# Side-chain substitutions in a nanobody against a Bacteroidota T9SS sorting domain

The surface that the nanobody covers consists mostly of loops, bordered by short stretches of strand, and mixes hydrophobic side chains with polar groups and exposed backbone. It belongs to a T9SS type A sorting domain-containing protein from Bacteroidota, of which the sequence here may be a single domain. All structures are computer models, and every effect on binding is predicted from scoring their interfaces, without experimental measurement.

Target: MLSPNPTGTYFLITKNEVDAEEYSVDIKDVSGRVILQTDNYTFGKLIDIRNVAQGIYLVVISKPNEVMFTQKLVITK

Starting nanobody: QVQLQESGGGLVQAGGSLRLSCAASGSKYIMDQFGWYRQAPGKLRELVAAIISSGGAVYADSVKGRFTISRDNAKNTVYLQMNSLKAEDTAVYYCNAHLPLSGKTYVYWGQGTQVTVSS

Backbone model:
């Protein structure tokens, strides 16, 4: 779950279960280019997208060799 | 040991106001981020608002314009000012915090405080 979505400033990612593990998060544009990436994401942490252009993006949450989530993010300015 | 303690919940009439507080004790470090979440019976826990140490904040669409998150870094405390309360705001409100330390981010949760809005 991405919240808030749409957003122009920040968003966070949550899941129903308590999970304190670290994940990789990729934000991809419509051509599949990774425009923002972090390897130490914990669920609920704000991700700063103030400098990302408005549009539709794909957010991929993963661990090594395993994609956990893929969800659409709408950035509005 | 870091503990989050919520306070300020209770029963309030629709249209009224409440102010929630959550203090992080047992840490010599200021929390990087605080957040407020809520969970009503039979529903999933949802974000209400979150704030980083520099003051940047986000809100759920359902509370924008009515709720204000703020923090006092000297007290390691987050607040939620809730105005124009509606029955739909009835829930257990949870405080959470994130602390990046030594290459790892620690995540803490409070035990929750009940907010009940009567019509």
């Amino acid at each position: 779950m991405l919240s808030p979505n749409p957003t122009g400033t920040y968003f966070l990612i949550t899941k129903n279960e308590v999970d304190a593990e670290e994940y990789s998060v990729d934000i991809k544009d419509v051509s599949g280019r990774v425009i923002l990436q972090t390897d130490n994401y914990t669920f609920g942490k704000l991700i700063d997208i103030r400098n990302v252009a408005q549009g539709i993006y794909l957010v991929v949450i993963s661990k090594p060799n395993e994609v956990m989530f893929t969800q659409k993010l709408v950035i509005t300015k | 040991q870091v503990q989050l303690q919520e306070s300020g919940g209770g029963l309030v009439q629709a249209g009224g106001s409440l102010r929630l507080s959550c203090a992080a004790s047992g840490s010599k470090y200021i929390m990087d981020q605080f957040g407020w979440y809520r969970q009503a019976p039979g529903k999933l826990r949802e974000l209400v608002a979150a704030i980083i140490s520099s003051g940047g904040a986000v809100y759920a669409d359902s509370v924008k314009g009515r709720f204000t998150i703020s923090r006092d870094n000297a007290k390691n405390t987050v607040y939620l000012q809730m105005n124009s309360l509606k029955a739909e705001d009835t829930a257990v409100y949870y405080c959470n915090a994130h602390l990046p330390l030594s290459g790892k981010t620690y995540v803490y949760w409070g035990q929750g405080t009940q907010v009940t809005v009567s019509s």

Residues are numbered sequentially along each chain, without an antibody numbering scheme. In the starting model, the binder's CDR1 meets the target loop from Gly44 to Leu46, CDR2 covers Pro4, Tyr10 and Leu46, and CDR3 lies against Thr42, Gly44 and Lys45 and reaches Glu22. In the binder's framework, Leu44 rests on the target's Asn16, and Leu47 on its Ser3 and Leu12. Each design is made from the best design so far and compared with it.

1. Asp32 to Glu, in CDR1, leaves predicted binding about the same. The aspartate forms a salt bridge with the target's Lys45, whereas the longer glutamate finds no lasting partner. Since the loss carries no evident cost, this bridge probably contributes little. The starting nanobody remains the best design so far.

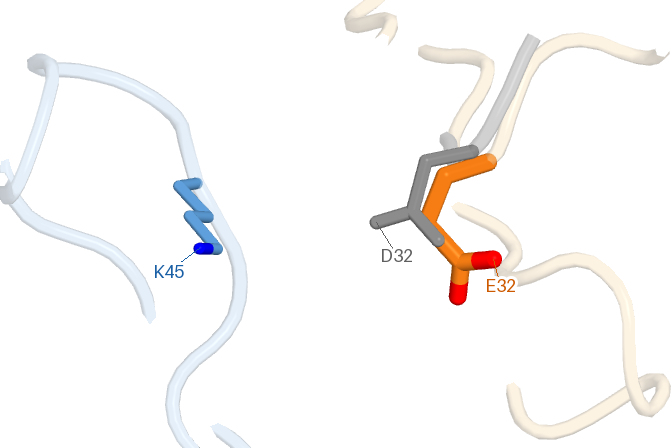
Asp32 to Glu beside target Lys45, with the old side chain in gray, the new one in orange and the target in blue. Each close-up shows one of several predicted models, with close polar atoms joined by dashes; only those that persist from model to model count as bonds in the text.

2. His98 to Gly, in CDR3, gives a poorer predicted binder. The histidine hydrogen-bonds to the target's Thr42 and lies against Gly44 and Lys45. Glycine, with no side chain, keeps none of this, and the binder's Asp32 also loses its salt bridge. The position appears to need a side chain that reaches the loop, and histidine stays.

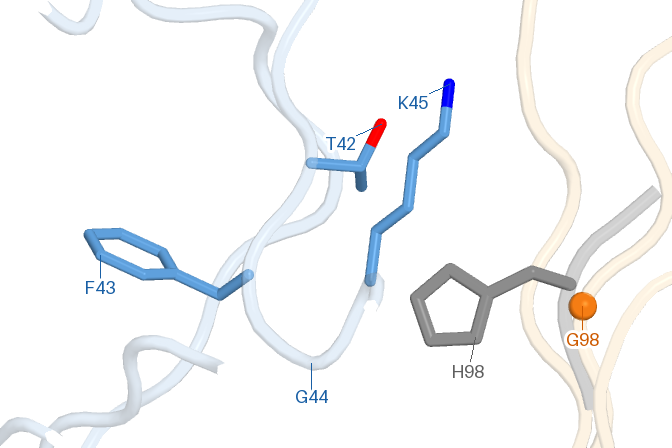
His98 to Gly, with target Thr42, Phe43, Gly44 and Lys45.

3. Gln33 to His, in CDR1, makes no appreciable difference to the score. Glutamine hydrogen-bonds to the target backbone at Gly44 and Leu46 while resting on Lys45 and Leu46. Histidine keeps the packing and the bond to Leu46. Elsewhere, CDR3 gains backbone partners at target Phe43 and Asn40, while the Asp32 bridge and the framework contact with target Ser3 lapse. Gains and losses may cancel, and glutamine is retained.

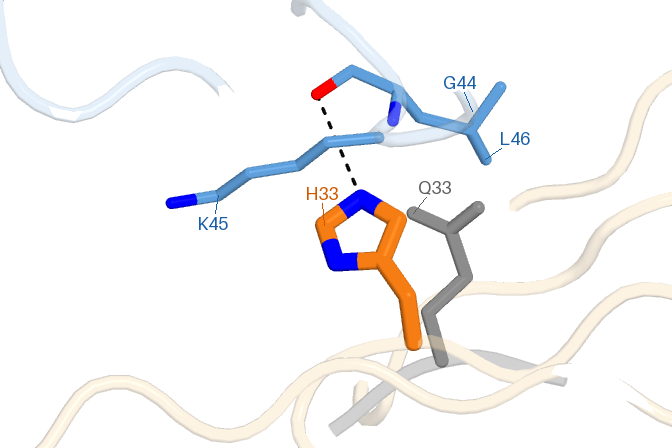
Gln33 to His, with target Gly44, Lys45 and Leu46.

4. With His98 to Gln, the modelled interaction is about as strong as before. Glutamine trades the histidine's contacts for a hydrogen bond to the backbone of target Phe43, and the Asp32 bridge again disappears. Unlike glycine, it still reaches the loop, which may explain why it is tolerated. It is not adopted.

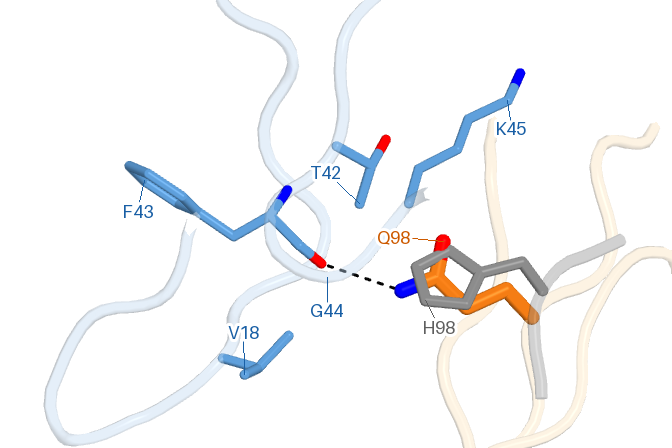
His98 to Gln, with target Val18 and the loop from Thr42 to Lys45.

5. Gly103 to Ser, in CDR3, is expected neither to help nor to hurt. Either residue only grazes the target's Glu22, so the added hydroxyl seems to have little to engage. Glycine stays.

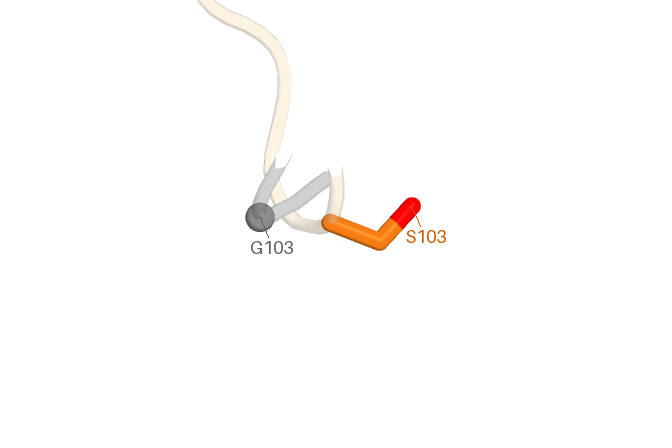
Gly103 to Ser, with no target residue near enough to be drawn.

6. Ala50 to Leu, in the binder's CDR2, is far inferior by the score. The alanine methyl group sits against the target's Leu46, but with leucine the complex can no longer be modelled confidently. The likely reason is that a large branched side chain has no room here, and alanine is kept.

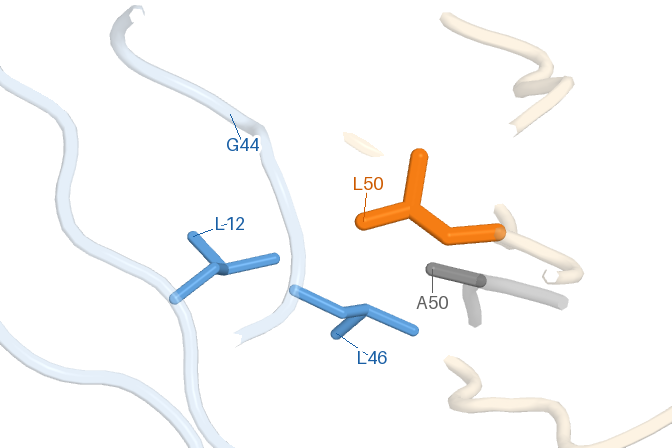
Binder Ala50 to Leu, with target Leu12, Gly44 and Leu46.

7. Tyr59 to Lys, in CDR2, produces a comparable predicted binder. Both side chains merely brush the target's Pro4. Exchanging an aromatic ring for a positive charge apparently matters little at this edge of the interface, and the substitution is set aside.

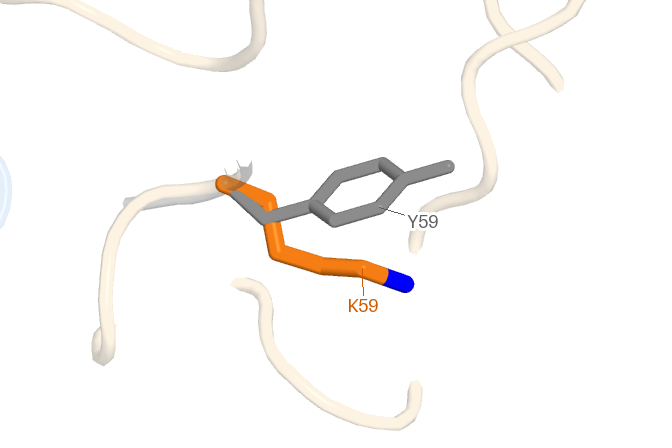
Tyr59 to Lys, with no target residue within drawing range.

8. Ala57 to Tyr, in CDR2, is expected to hurt considerably. Alanine makes only glancing contact with the target's Tyr10, yet the tyrosine variant has no reliable bound arrangement. The contacts do not explain this, although the bulky ring might disturb the shape of CDR2. Alanine remains.

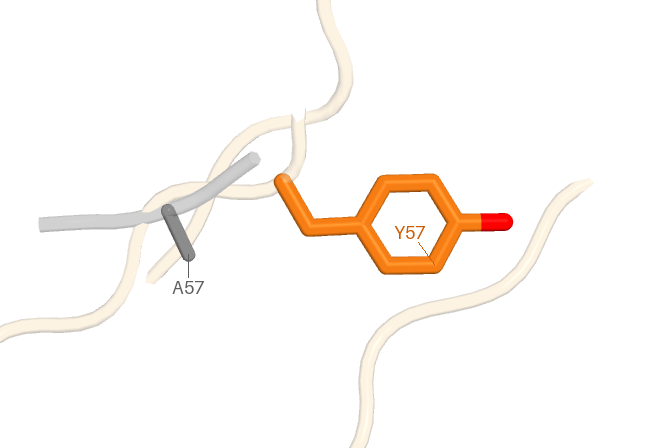
Ala57 to Tyr, with no target residue close enough to appear.

9. After Ile52 to Phe, in CDR2, the modelled interaction gets much weaker. Isoleucine nestles against the target's Tyr10 and Leu46, while phenylalanine leaves the placement of the nanobody uncertain. Both are hydrophobic, so the difficulty probably lies in the size and rigidity of the ring. The starting nanobody is still the best design so far.

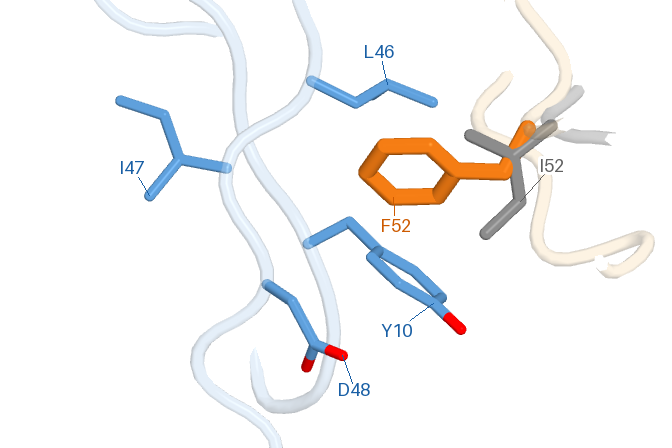
Ile52 to Phe, with target Tyr10, Leu46, Ile47 and Asp48.

10. Pro100 to Asp, in CDR3, gives a better predicted binder. Proline has no persistent contact with the target, whereas aspartate forms a salt bridge with Lys45, which the binder's Asp32 gives up. The lysine thus changes partners, and position 100 may offer it a more favorable geometry, though removing proline could also relax the loop. This becomes the best design so far.

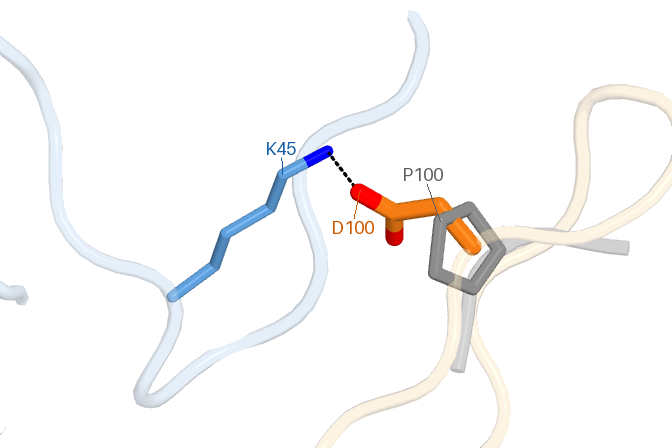
Pro100 to Asp, with target Lys45.

11. Val58 to Leu, in CDR2, is inferior by the score. Valine touches the target's Pro4, Tyr10 and Leu46. Leucine reaches Leu12 but leaves Tyr10, and the binder's Ala50 loses contact with Leu46. CDR3 gains hydrogen bonds to target Thr42, Glu22 and Asn40, which apparently do not make up for the disturbed hydrophobic packing. Valine is retained.

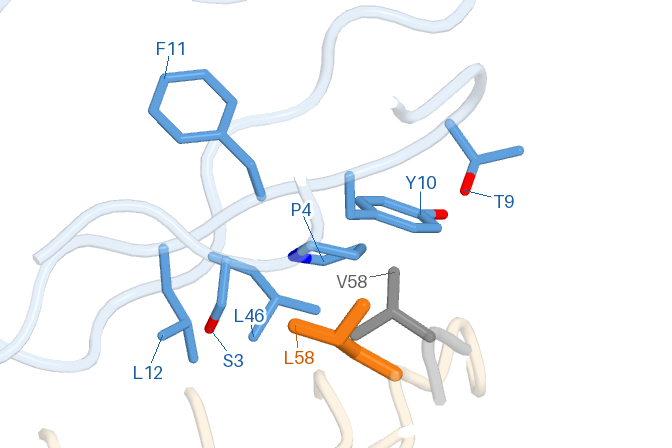
Val58 to Leu, with target residues including Pro4, Tyr10, Leu12 and Leu46.

12. His98 to Phe strengthens the modelled interaction. In the design carrying Asp100, histidine rests on the target's Gly44 and Lys45, and phenylalanine extends this contact to Phe43. A slightly larger, nonpolar ring plausibly fits better over the flat surface at the glycine and the hydrocarbon stem of the lysine. Phe98 is carried forward with Asp100.

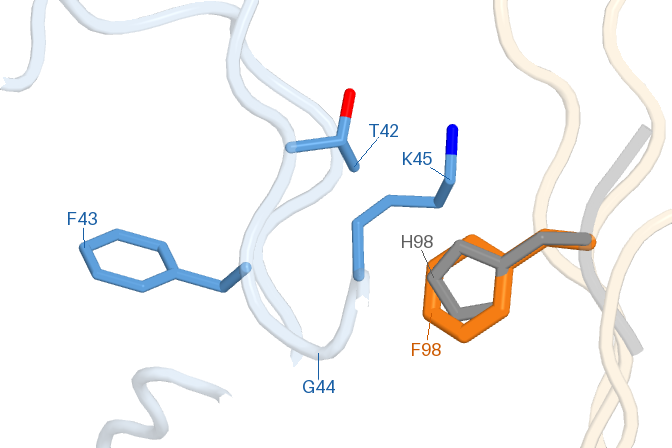
His98 to Phe, with the target loop from Thr42 to Lys45.

13. Gln33 to Tyr yields a much poorer predicted binder. In place of glutamine's hydrogen bonds to the target backbone at Gly44 and Leu46, there is no dependable model of the complex. Histidine is tolerated here, so a ring as such is probably acceptable, but tyrosine may be too large and hold its polar group too far out. Glutamine stays.

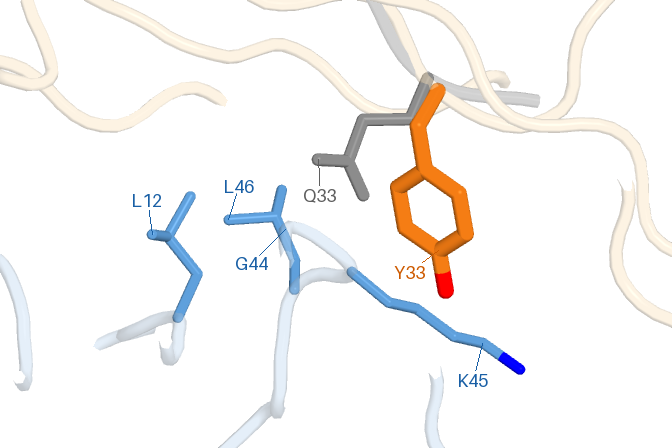
Gln33 to Tyr, with target Leu12, Gly44, Lys45 and Leu46.

14. Val58 to Ile scores about level with the best design so far. Isoleucine preserves the contacts with target Pro4, Tyr10 and Leu46 and adds Leu12. Like valine, and unlike leucine, it branches at the β-carbon, which may be what maintains the fit against Tyr10. The extra contact brings no clear benefit, so valine remains.

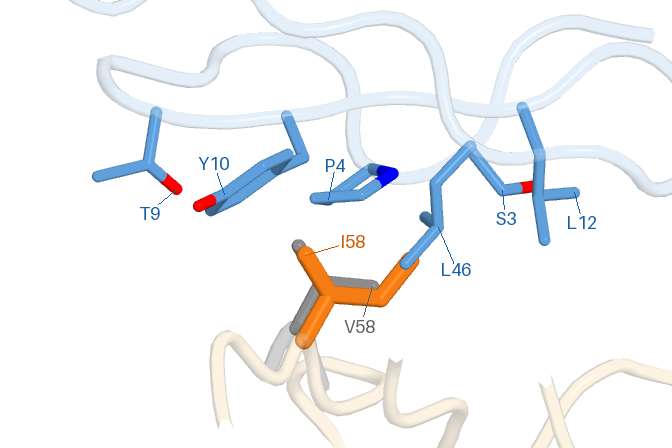
Val58 to Ile, with target residues including Pro4, Tyr10, Leu12 and Leu46.

15. Gly56 to Asp, in CDR2, is superior by the score. Glycine scarcely reaches the target's Tyr10. Aspartate lies against it, hydrogen-bonds to it and forms a salt bridge with the target's Arg50. The gain probably comes from a carboxylate that suits both the tyrosine hydroxyl and the positive arginine. Asp56 joins Phe98 and Asp100 in the best design so far.

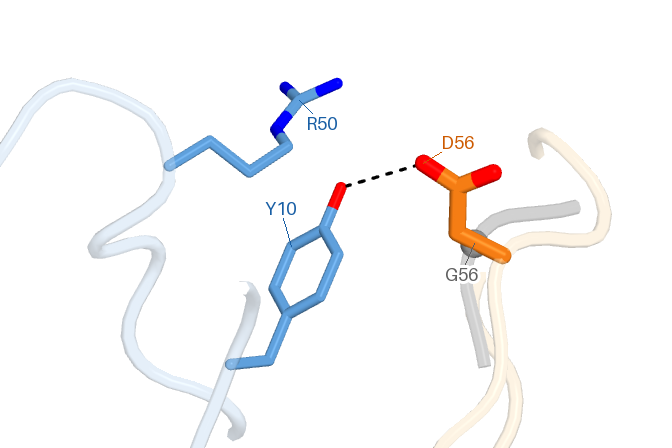
Gly56 to Asp, with target Tyr10 and Arg50.

16. Phe98 to Trp makes the modelled interaction far weaker. Tryptophan still covers the target's Gly44 and Lys45 but loses Phe43, and the binder's Thr105 no longer rests on Thr42 and Lys45. The larger indole seems to exceed the available space and displace neighboring CDR3 residues. Phenylalanine is kept.

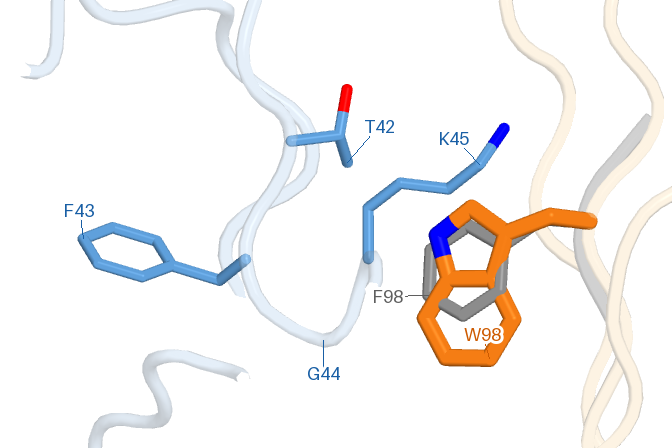
Phe98 to Trp, with target Thr42, Phe43, Gly44 and Lys45.

17. Gln33 to Ile is expected to hurt greatly. No trustworthy bound structure emerges, and isoleucine has no side-chain group that could replace glutamine's hydrogen bonds to the target's Gly44 and Leu46. Together with the histidine and tyrosine variants, this suggests a need for a moderately sized polar side chain that can reach the backbone. Glutamine is retained.

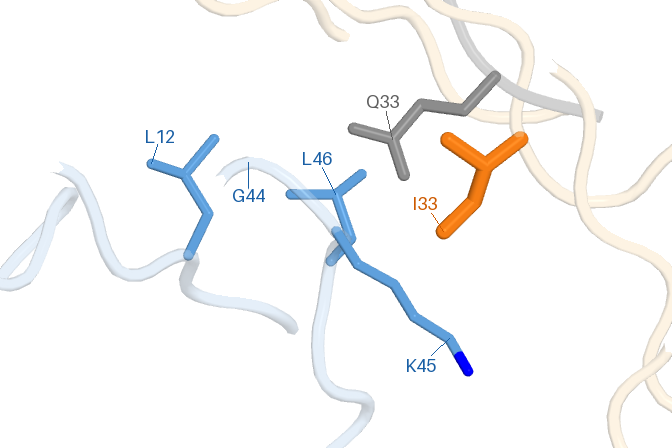
Gln33 to Ile, with target Leu12, Gly44, Lys45 and Leu46.

The best design overall combines Gly56 to Asp, His98 to Phe and Pro100 to Asp. It is a far better predicted binder than the starting nanobody, and its interface is modelled with confidence.

Final nanobody: QVQLQESGGGLVQAGGSLRLSCAASGSKYIMDQFGWYRQAPGKLRELVAAIISSGDAVYADSVKGRFTISRDNAKNTVYLQMNSLKAEDTAVYYCNAFLDLSGKTYVYWGQGTQVTVSS

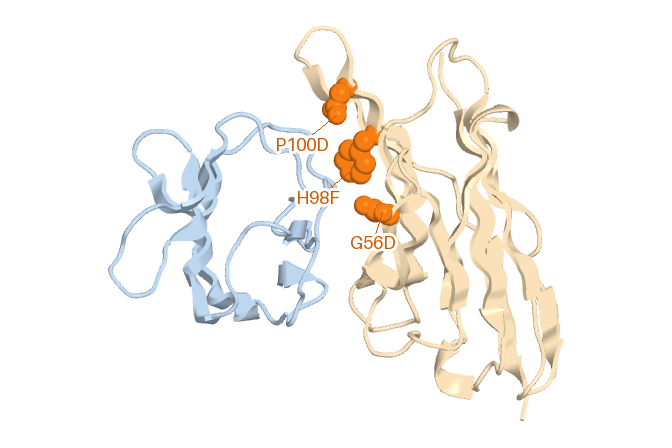
The final complex, with the target in pale blue, the binder in pale orange and the side chains that differ from the start as orange spheres.

On this target, the predictions favor a close fit around the loop from Phe43 to Leu46 and the neighboring Tyr10. Binder position 33 does best with glutamine or histidine, which can hydrogen-bond to the loop's backbone, and position 98 with a phenyl ring lying across it. The target's hydrophobic patch of Pro4, Tyr10 and Leu46 is best met by compact aliphatic side chains: alanine at binder position 50, isoleucine at 52, and valine or isoleucine at 58. Aspartates at 56 and 100 are favored opposite the target's Arg50 and Lys45, whereas the substitutions tried at 32, 59 and 103 make little difference.

The predictions mainly disfavor excess bulk or a mismatched shape, as with leucine at binder position 50 or 58, phenylalanine at 52, tyrosine at 33 or 57, and tryptophan at 98. They also argue against a nonpolar side chain such as isoleucine at 33, and against removing the side chain at 98.